The target is a 3-octaprenyl-4-hydroxybenzoate carboxy-lyase-like C-terminal domain-containing protein from Pseudomonadota.

Target sequence: MAVVSIKKQYAGHAKRVMFGIWSFLRQFMYTKFIIVVDDDIDVRDWKEVVWAIATRVDPVRDTLLVENTPIDYLDFASPVSGLGGKMGLDATNKWPGEAQREWGTPIVMDAAVKAKVDGMWGELGL

Starting nanobody, numbered sequentially along the chain: DVQLQASGGGSVQAGGSLRLSCVASQNISDFLSLGWYRQVPGSQRERVALIEGDNVLEAGSVEGRFTISRDNAKNSIYLQMNNLKPEDSAVYYCRARGYDDYWGQGTQVTVSS

Here is the predicted structure of the unmutated complex.
Amino acid sequence: MAVVSIKKQYAGHAKRVMFGIWSFLRQFMYTKFIIVVDDDIDVRDWKEVVWAIATRVDPVRDTLLVENTPIDYLDFASPVSGLGGKMGLDATNKWPGEAQREWGTPIVMDAAVKAKVDGMWGELGL
Amino acid sequence: DVQLQASGGGSVQAGGSLRLSCVASQNISDFLSLGWYRQVPGSQRERVALIEGDNVLEAGSVEGRFTISRDNAKNSIYLQMNNLKPEDSAVYYCRARGYDDYWGQGTQVTVSS
Repeated sequence: MAVVSIKKQYAGHAKRVMFGIWSFLRQFMYTKFIIVVDDDIDVRDWKEVVWAIATRVDPVRDTLLVENTPIDYLDFASPVSGLGGKMGLDATNKWPGEAQREWGTPIVMDAAVKAKVDGMWGELGL
Repeated sequence: DVQLQASGGGSVQAGGSLRLSCVASQNISDFLSLGWYRQVPGSQRERVALIEGDNVLEAGSVEGRFTISRDNAKNSIYLQMNNLKPEDSAVYYCRARGYDDYWGQGTQVTVSS
């Protein structure tokens, strides 16, 4: 498992880092789990990493699952010797285009705001 | 083009309290995350607290003695520092993190024995 902090520079940066680590860093070729956090998280403190997961991750939006990847042949959890799944978790703040709601807004969107957004779509004929 | 003005530093005896303030030149609700950092000479900056929405994260090193808060109407974030120790002596910086990264100029906190 690897926990990596980044200074996020564009939408999708966390996934690019995951692919870079798995593809170009030989020491991580068999790493099953990558968690990417922002640079305001101390990766050496599990309480902070858990906080980032709890507050910044939507499990469906932010999880990358890949099958048929190289896994250490001594890894007995793998479904096939030397081959298995990898998981990436994007625990960074989400930028426009990565999320549909404003960051830092309460979990429940105000109904008036939602009605305005839905009305804008109707005006655009989409 | 965002400006952050940090204030509220000063000298205090151990066990004392200080409240740091940071005023932004634009609406602080436009940022992804807001935080306070500290730095002693020769060391890297340490994040002591952050706030985003209603969620707060405090560094283990401050042992629950510091509280971050914000006032969107005043475009301000605050750090309430209680039971100060000499090891808390540092320059304290506010940070507003969005697509770009903005830092205040720092305010010195000095805690004497």

Every structure and binding outcome here is a prediction from a modeled interface, not a measurement.

## Round 1: Position 99

We begin by mutating the nanobody's tyrosine 99 to arginine. This CDR3 tyrosine rests against the target's Trp95 and Pro96.

The mutation is predicted to be neutral, so the parent sequence stays. Arginine loses the proline contact but still lies against the tryptophan, suggesting that an aromatic ring is optional here.

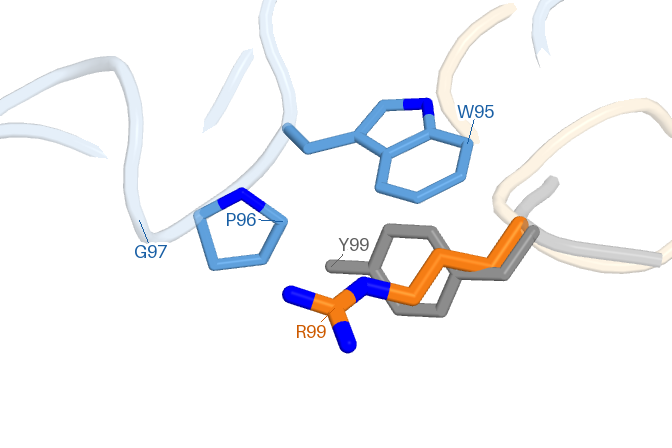
Tyrosine 99 to arginine near target Trp95, Pro96 and Gly97, with the old side chain gray, the new one orange and target residues blue. The close-ups each come from a single predicted structure, whose polar contacts are dashed; the description keeps to bonds found in a majority of the models.

## Round 2: Position 56

Next comes valine 56 to threonine, in CDR2. The valine's backbone hydrogen-bonds to target Trp51.

This is expected to enhance affinity, and Thr56 enters the parent sequence. The same backbone bond persists, so the contacts don't explain the gain.

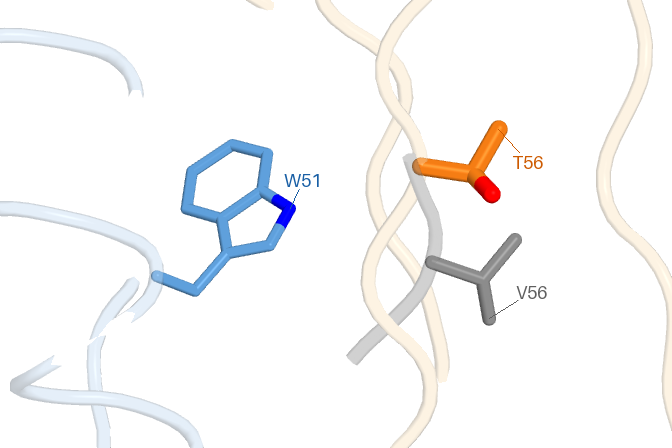
Valine 56 to threonine beside target Trp51.

## Round 3: Positions 52, 95 and 99

Now we combine glutamate 52 to proline, arginine 95 to asparagine and tyrosine 99 to asparagine. In CDR2, Glu52 forms a salt bridge with target Arg56 and hydrogen-bonds to Asn93 and Trp103. In CDR3, Arg95 pairs with target Asp39 near Lys7, while Tyr99 covers Trp95 and Pro96.

Predicted binding diminishes sharply, and we keep the parent. No reliable pose emerges. Losing the acid at 52 could matter, but we can't separate the three effects.

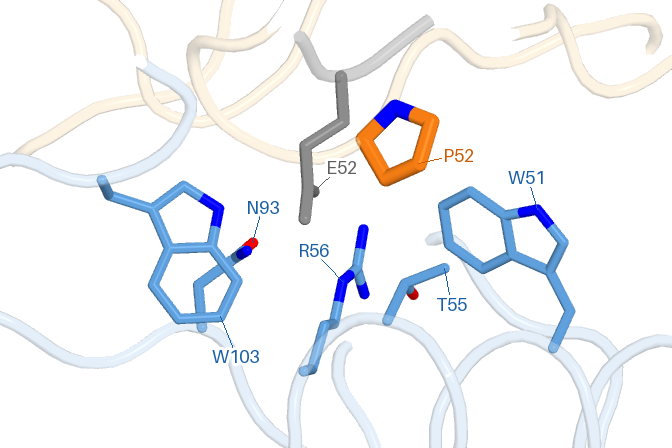
Glutamate 52 to proline, overlaid on the parent's pose near target Trp51, Thr55, Arg56, Asn93 and Trp103.

## Round 4: Position 52

What about glutamate 52 to aspartate? This shortens the acid that reaches target Arg56, Asn93 and Trp103.

The score is essentially unchanged, so Glu52 stays. Aspartate keeps the Arg56 and Asn93 bonds and trades Trp103 for packing against target Trp51 and Thr55. The nanobody's Ser33 also gains a hydrogen bond to target Arg56. The exchanges appear to balance.

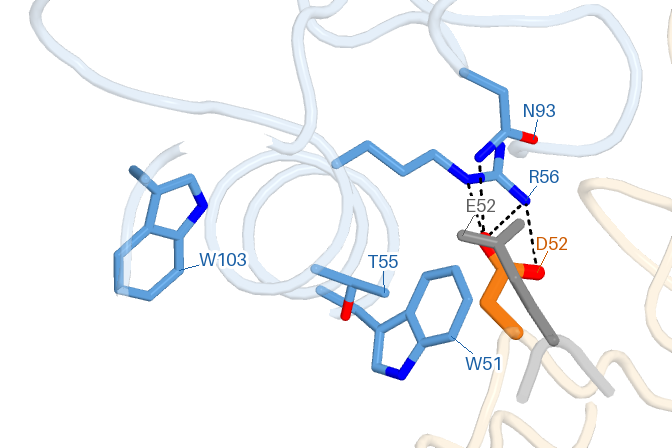
Glutamate 52 to aspartate among target Trp51, Thr55, Arg56, Asn93 and Trp103.

## Round 5: Positions 33, 53 and 55

We try serine 33 to phenylalanine, glycine 53 to phenylalanine and asparagine 55 to threonine. Ser33, in CDR1, hydrogen-bonds to target Asp40. In CDR2, Gly53 grazes target Gly104, and Asn55 sits against Trp51 and Thr55.

The variant is far inferior by the score and is dropped. Its placement is uncertain; two rings replacing small residues may crowd the interface.

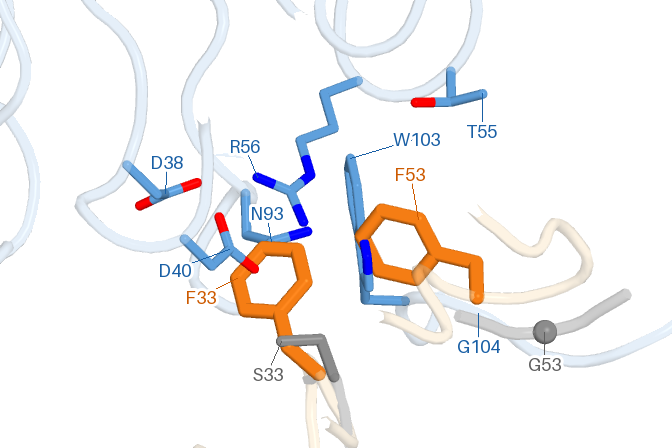
Serine 33 and glycine 53 to phenylalanine, overlaid on the parent's pose near target Asp40, Arg56, Trp103 and Gly104.

## Round 6: Position 98

Here the mutation is glycine 98 to tyrosine, at a CDR3 position with no consistent target contact.

It is expected to reduce affinity, so the glycine remains. The ring only brushes target Trp95 and Pro96, perhaps too little to repay lost loop flexibility in this sequence.

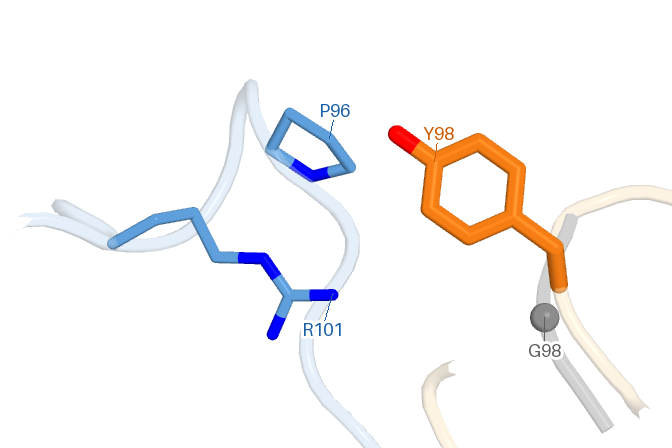
Glycine 98 to tyrosine near target Pro96 and Arg101.

## Round 7: Position 57

We take leucine 57 to alanine. This CDR2 leucine nestles against Glu48 and Trp51 on a target helix.

The mutation is predicted to be strongly deleterious, and we retain leucine. The complex has no dependable pose, plausibly because a methyl group covers too little of the tryptophan.

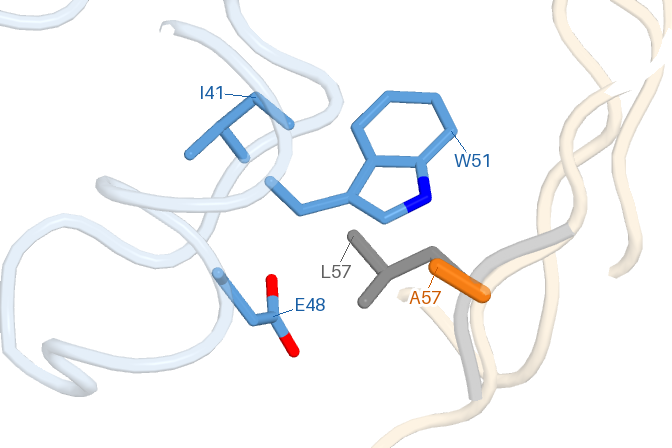
Leucine 57 to alanine, overlaid on the parent's pose near target Ile41, Glu48 and Trp51.

## Round 8: Positions 32, 33 and 59

This round brings leucine 32 to tryptophan, serine 33 to aspartate and alanine 59 to leucine. Leu32, in CDR1, contacts target Asn93 and Trp103. Ser33 bonds to target Asp40, and CDR2's Ala59 skims Glu48.

A large drop in affinity is expected, leaving the parent in place. No convincing pose forms. Repulsion between the new aspartate and target Asp40 is one possibility, added bulk another.

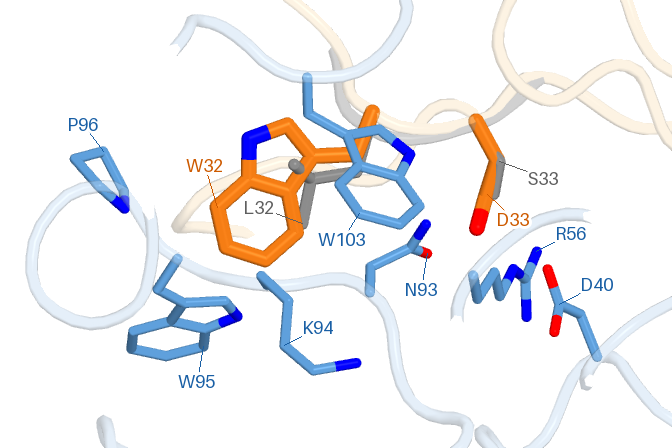
Leucine 32 to tryptophan and serine 33 to aspartate, overlaid on the parent's pose near target Asp40, Asn93 and Trp103.

## Round 9: Position 57

Consider leucine 57 to phenylalanine, again facing target Glu48 and Trp51.

By the score it is far inferior, and it is set aside. The ring keeps both contacts and adds target Lys47, while the nanobody's Arg47 gains packing against target Glu48. But the nanobody's Asn55 loses target Trp51. The larger side chain may disturb its neighbors' fit: touching more need not mean fitting better.

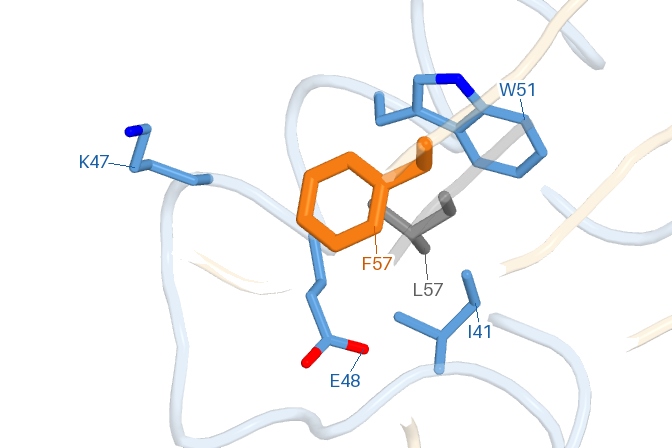
Leucine 57 to phenylalanine beside target Ile41, Lys47, Glu48 and Trp51.

## Round 10: Positions 53, 55 and 97

We combine glycine 53 to alanine, asparagine 55 to aspartate and arginine 97 to phenylalanine. Gly53 lies near target Gly104, and Asn55 meets Trp51 and Thr55. CDR3's Arg97 forms salt bridges with target Asp38 and Asp40 and hydrogen-bonds to Asn93, close to the like-charged Arg56.

Together they are predicted to diminish binding greatly, so none is kept. The pose is unresolved. Removing a positive charge from an acidic patch is a plausible cause, though it isn't tested alone.

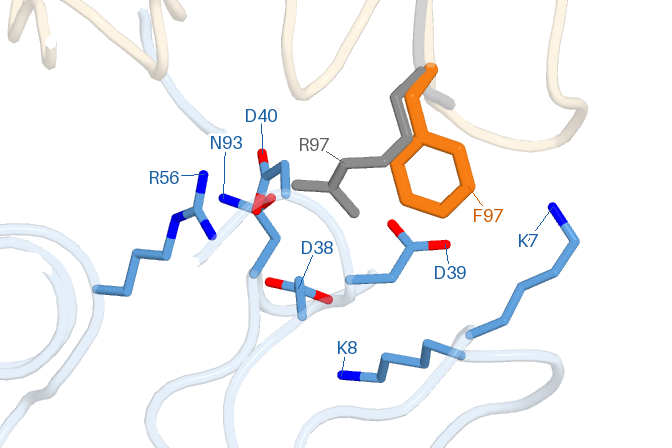
Arginine 97 to phenylalanine, overlaid on the parent's pose near target Asp38, Asp39, Asp40, Arg56 and Asn93.

## Round 11: Position 57

Now it is leucine 57 to glutamate, replacing the hydrocarbon against target Glu48 and Trp51.

This is expected to reduce affinity severely, and Leu57 stays. No trustworthy pose results. An acid would probably repel Glu48 and cover the tryptophan poorly. Together with alanine and phenylalanine, it suggests that both size and nonpolar character matter.

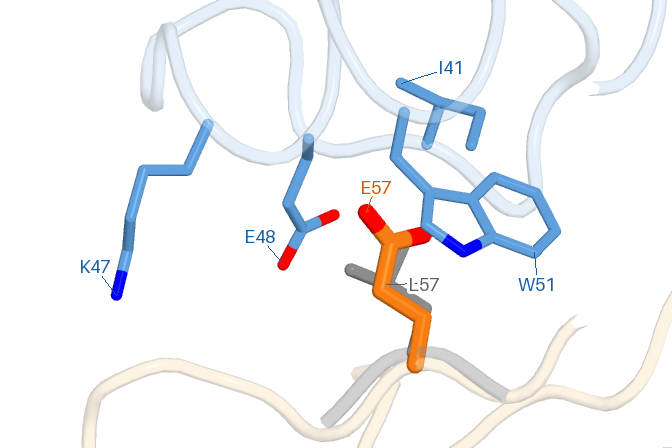
Leucine 57 to glutamate, overlaid on the parent's pose near target Ile41, Lys47, Glu48 and Trp51.

## Round 12: Positions 53, 57 and 59

Within CDR2, we mutate glycine 53 to leucine, leucine 57 to lysine and alanine 59 to glutamate. Leu57 leans on target Glu48 and Trp51, while Gly53 and Ala59 only graze Gly104 and Glu48, respectively.

The set is predicted to be highly deleterious and is discarded. It finds no clear placement. Losing Leu57 might suffice, given the earlier single mutations, but the others could contribute.

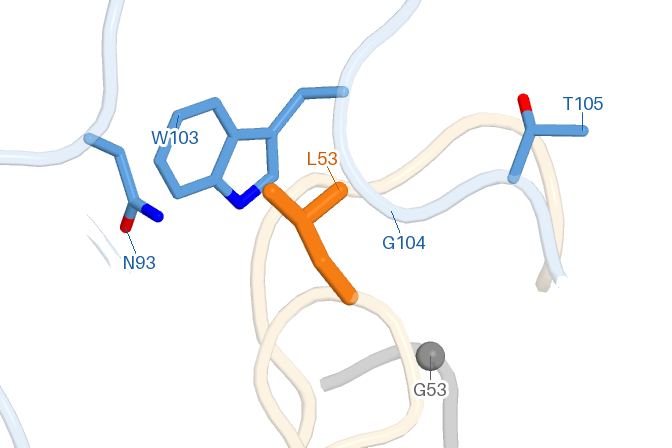
Glycine 53 to leucine, overlaid on the parent's pose near target Asn93, Trp103, Gly104 and Thr105.

## Round 13: Position 99

Tyrosine 99 to phenylalanine removes the hydroxyl from the ring lying on target Trp95 and Pro96.

Predicted binding falls steeply, so the parent stands. No pose is well supported, which the old contacts don't explain. Since arginine is tolerated, a polar tip may matter more than a ring.

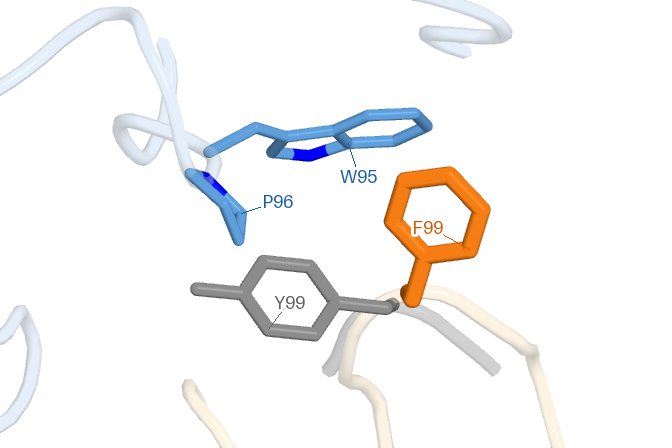
Tyrosine 99 to phenylalanine beside target Trp95 and Pro96.

## Round 14: Position 50

We turn to leucine 50 to histidine. This CDR2 leucine fits against target Asp40 and Trp51.

Histidine is far inferior by the score and isn't adopted. The binding geometry becomes uncertain, perhaps because a flat, polar ring can't reproduce leucine's packing.

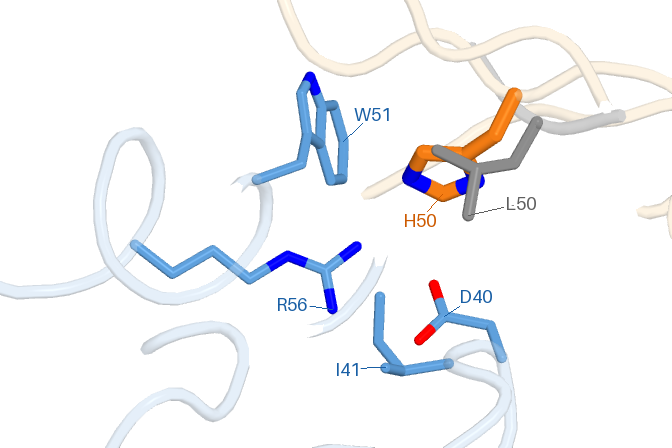
Leucine 50 to histidine among target Asp40, Ile41, Trp51 and Arg56.

## Round 15: Position 32

Next is leucine 32 to phenylalanine, where the leucine touches target Asn93 and Trp103.

The predicted effect is neutral, and Leu32 remains. Phenylalanine keeps Asn93 and exchanges Trp103 for Trp95, apparently an even trade between two target tryptophans.

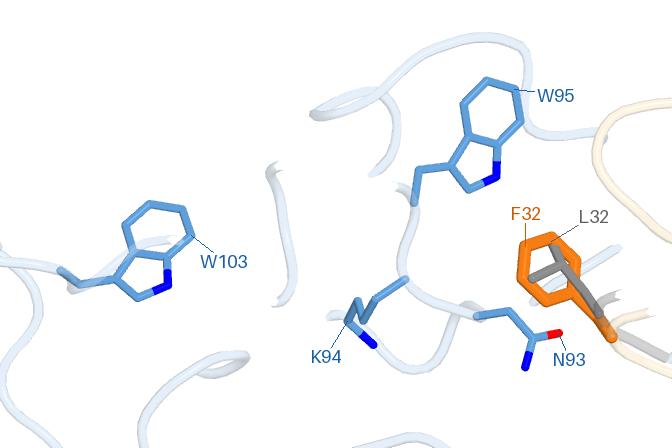
Leucine 32 to phenylalanine near target Asn93, Lys94, Trp95 and Trp103.

## Round 16: Positions 32, 33 and 54

We try leucine 32 to tyrosine, serine 33 to asparagine and aspartate 54 to phenylalanine. Leu32 contacts target Asn93 and Trp103, Ser33 bonds to Asp40, and CDR2's Asp54 brushes Pro106 and Ile107.

These are expected to reduce affinity drastically, so we keep the parent. No credible pose appears. Every variant enlarging Ser33 fares this way, hinting at limited room, but each carries other mutations.

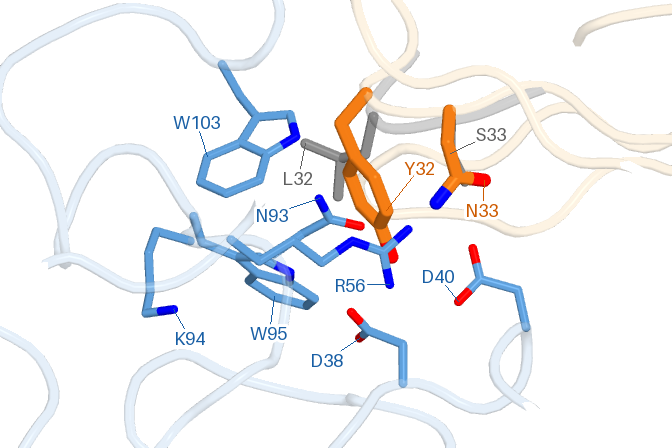
Leucine 32 to tyrosine and serine 33 to asparagine, overlaid on the parent's pose near target Asp40, Arg56, Asn93 and Trp103.

## Round 17: Position 58

Glutamate 58 to asparagine removes a CDR2 charge that scarcely reaches target Glu48.

The mutation is predicted to be neutral and isn't carried forward. Asparagine is equally peripheral, which probably explains the indifference.

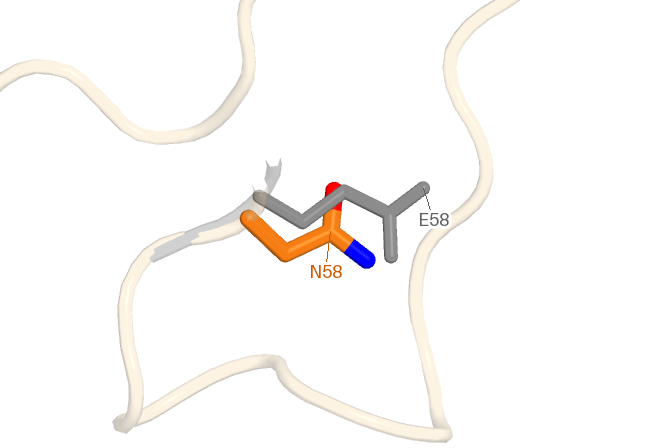
Glutamate 58 to asparagine, with no target residue close enough to be drawn.

## Round 18: Positions 52, 98 and 99

We combine glutamate 52 to aspartate, glycine 98 to tyrosine and tyrosine 99 to glutamine. Glu52 engages target Arg56, Asn93 and Trp103, Gly98 has no stable partner, and Tyr99 covers Trp95 and Pro96.

The combination is predicted to boost binding, and all three join the parent sequence. Asp52 repeats its round 4 contacts, and the nanobody's Ser33 switches its hydrogen bond from target Asp40 to Arg56. Tyr98 now packs against target Pro96, and Gln99 against Trp95.

Remember that, alone, Asp52 is predicted to be neutral and Tyr98 deleterious. Perhaps glutamine frees the proline for the neighboring ring, but no single mutation can take the credit.

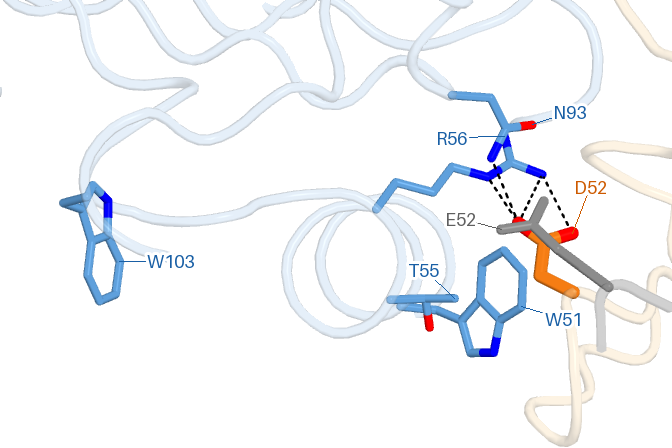
Glutamate 52 to aspartate within the combined variant, among target Trp51, Thr55, Arg56, Asn93 and Trp103.

## Round 19: Position 95

We mutate arginine 95 to lysine. The arginine forms a salt bridge with target Asp39 but also sits near the positive Lys7.

Lysine is superior by the score and is kept. It makes no lasting target contact itself. Instead, the nanobody's Arg97 takes over target Asp39, leaving Asp38 and the like-charged Arg56 while approaching Lys7. Framework Glu63 also gains a salt bridge with target Lys47. The benefit probably comes from this rearrangement of charges.

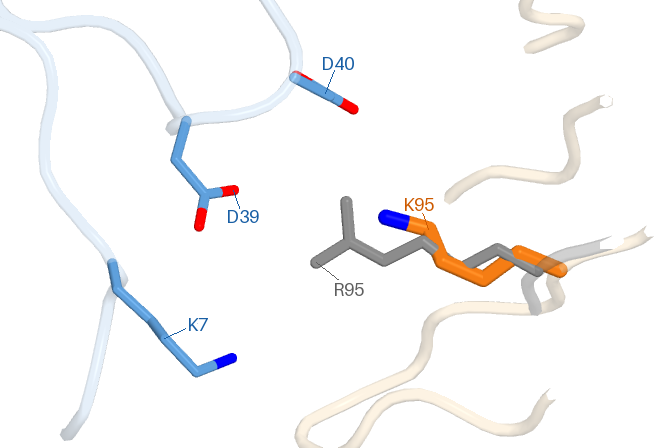
Arginine 95 to lysine near target Lys7, Asp39 and Asp40.

## What the predictions favor

The best design carries the nanobody mutations to Asp52, Thr56, Lys95, Tyr98 and Gln99. It is far superior to the start by the score, and its interface is modeled with confidence.

Final sequence: DVQLQASGGGSVQAGGSLRLSCVASQNISDFLSLGWYRQVPGSQRERVALIDGDNTLEAGSVEGRFTISRDNAKNSIYLQMNNLKPEDSAVYYCKARYQDDYWGQGTQVTVSS

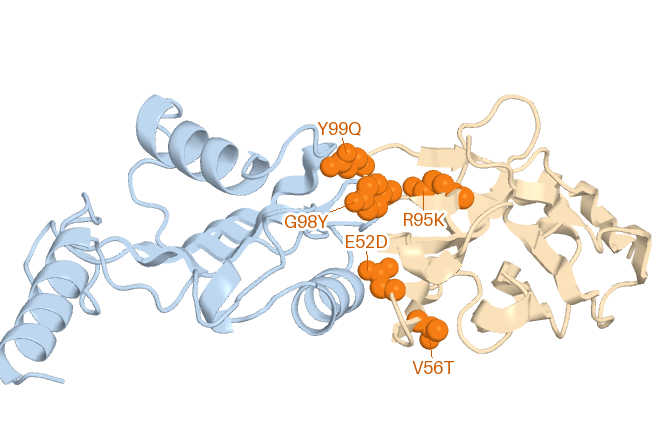
The final complex, with the target pale blue, the nanobody pale orange and side chains that differ from the start as orange spheres.

The predictions favor a close fit around target Trp51. The nanobody's Leu50 and Leu57 supply medium-sized nonpolar side chains, supported by Asn55 and the backbone of position 56, where threonine is preferred to valine.

Around that core, they favor complementary charges. An acid at nanobody position 52 meets target Arg56 and Asn93. The nanobody's Arg47, Glu63, Arg97 and Asp101 pair with target Glu48, Lys47, Asp39 and Lys7, respectively, though none is tested alone. At nanobody position 95, lysine is preferred to arginine.

The target's loop at Asn93, Trp95 and Pro96 accepts leucine or phenylalanine at nanobody position 32, and favors Tyr98 with Gln99, a pair tested only alongside Asp52.

In the nanobody, the predictions argue against shrinking, enlarging or charging Leu57, and against histidine at 50, phenylalanine at 99, or tyrosine at 98 on its own. Keeping Ser33 and Gly53 small also looks prudent, though that evidence comes only from combined mutations.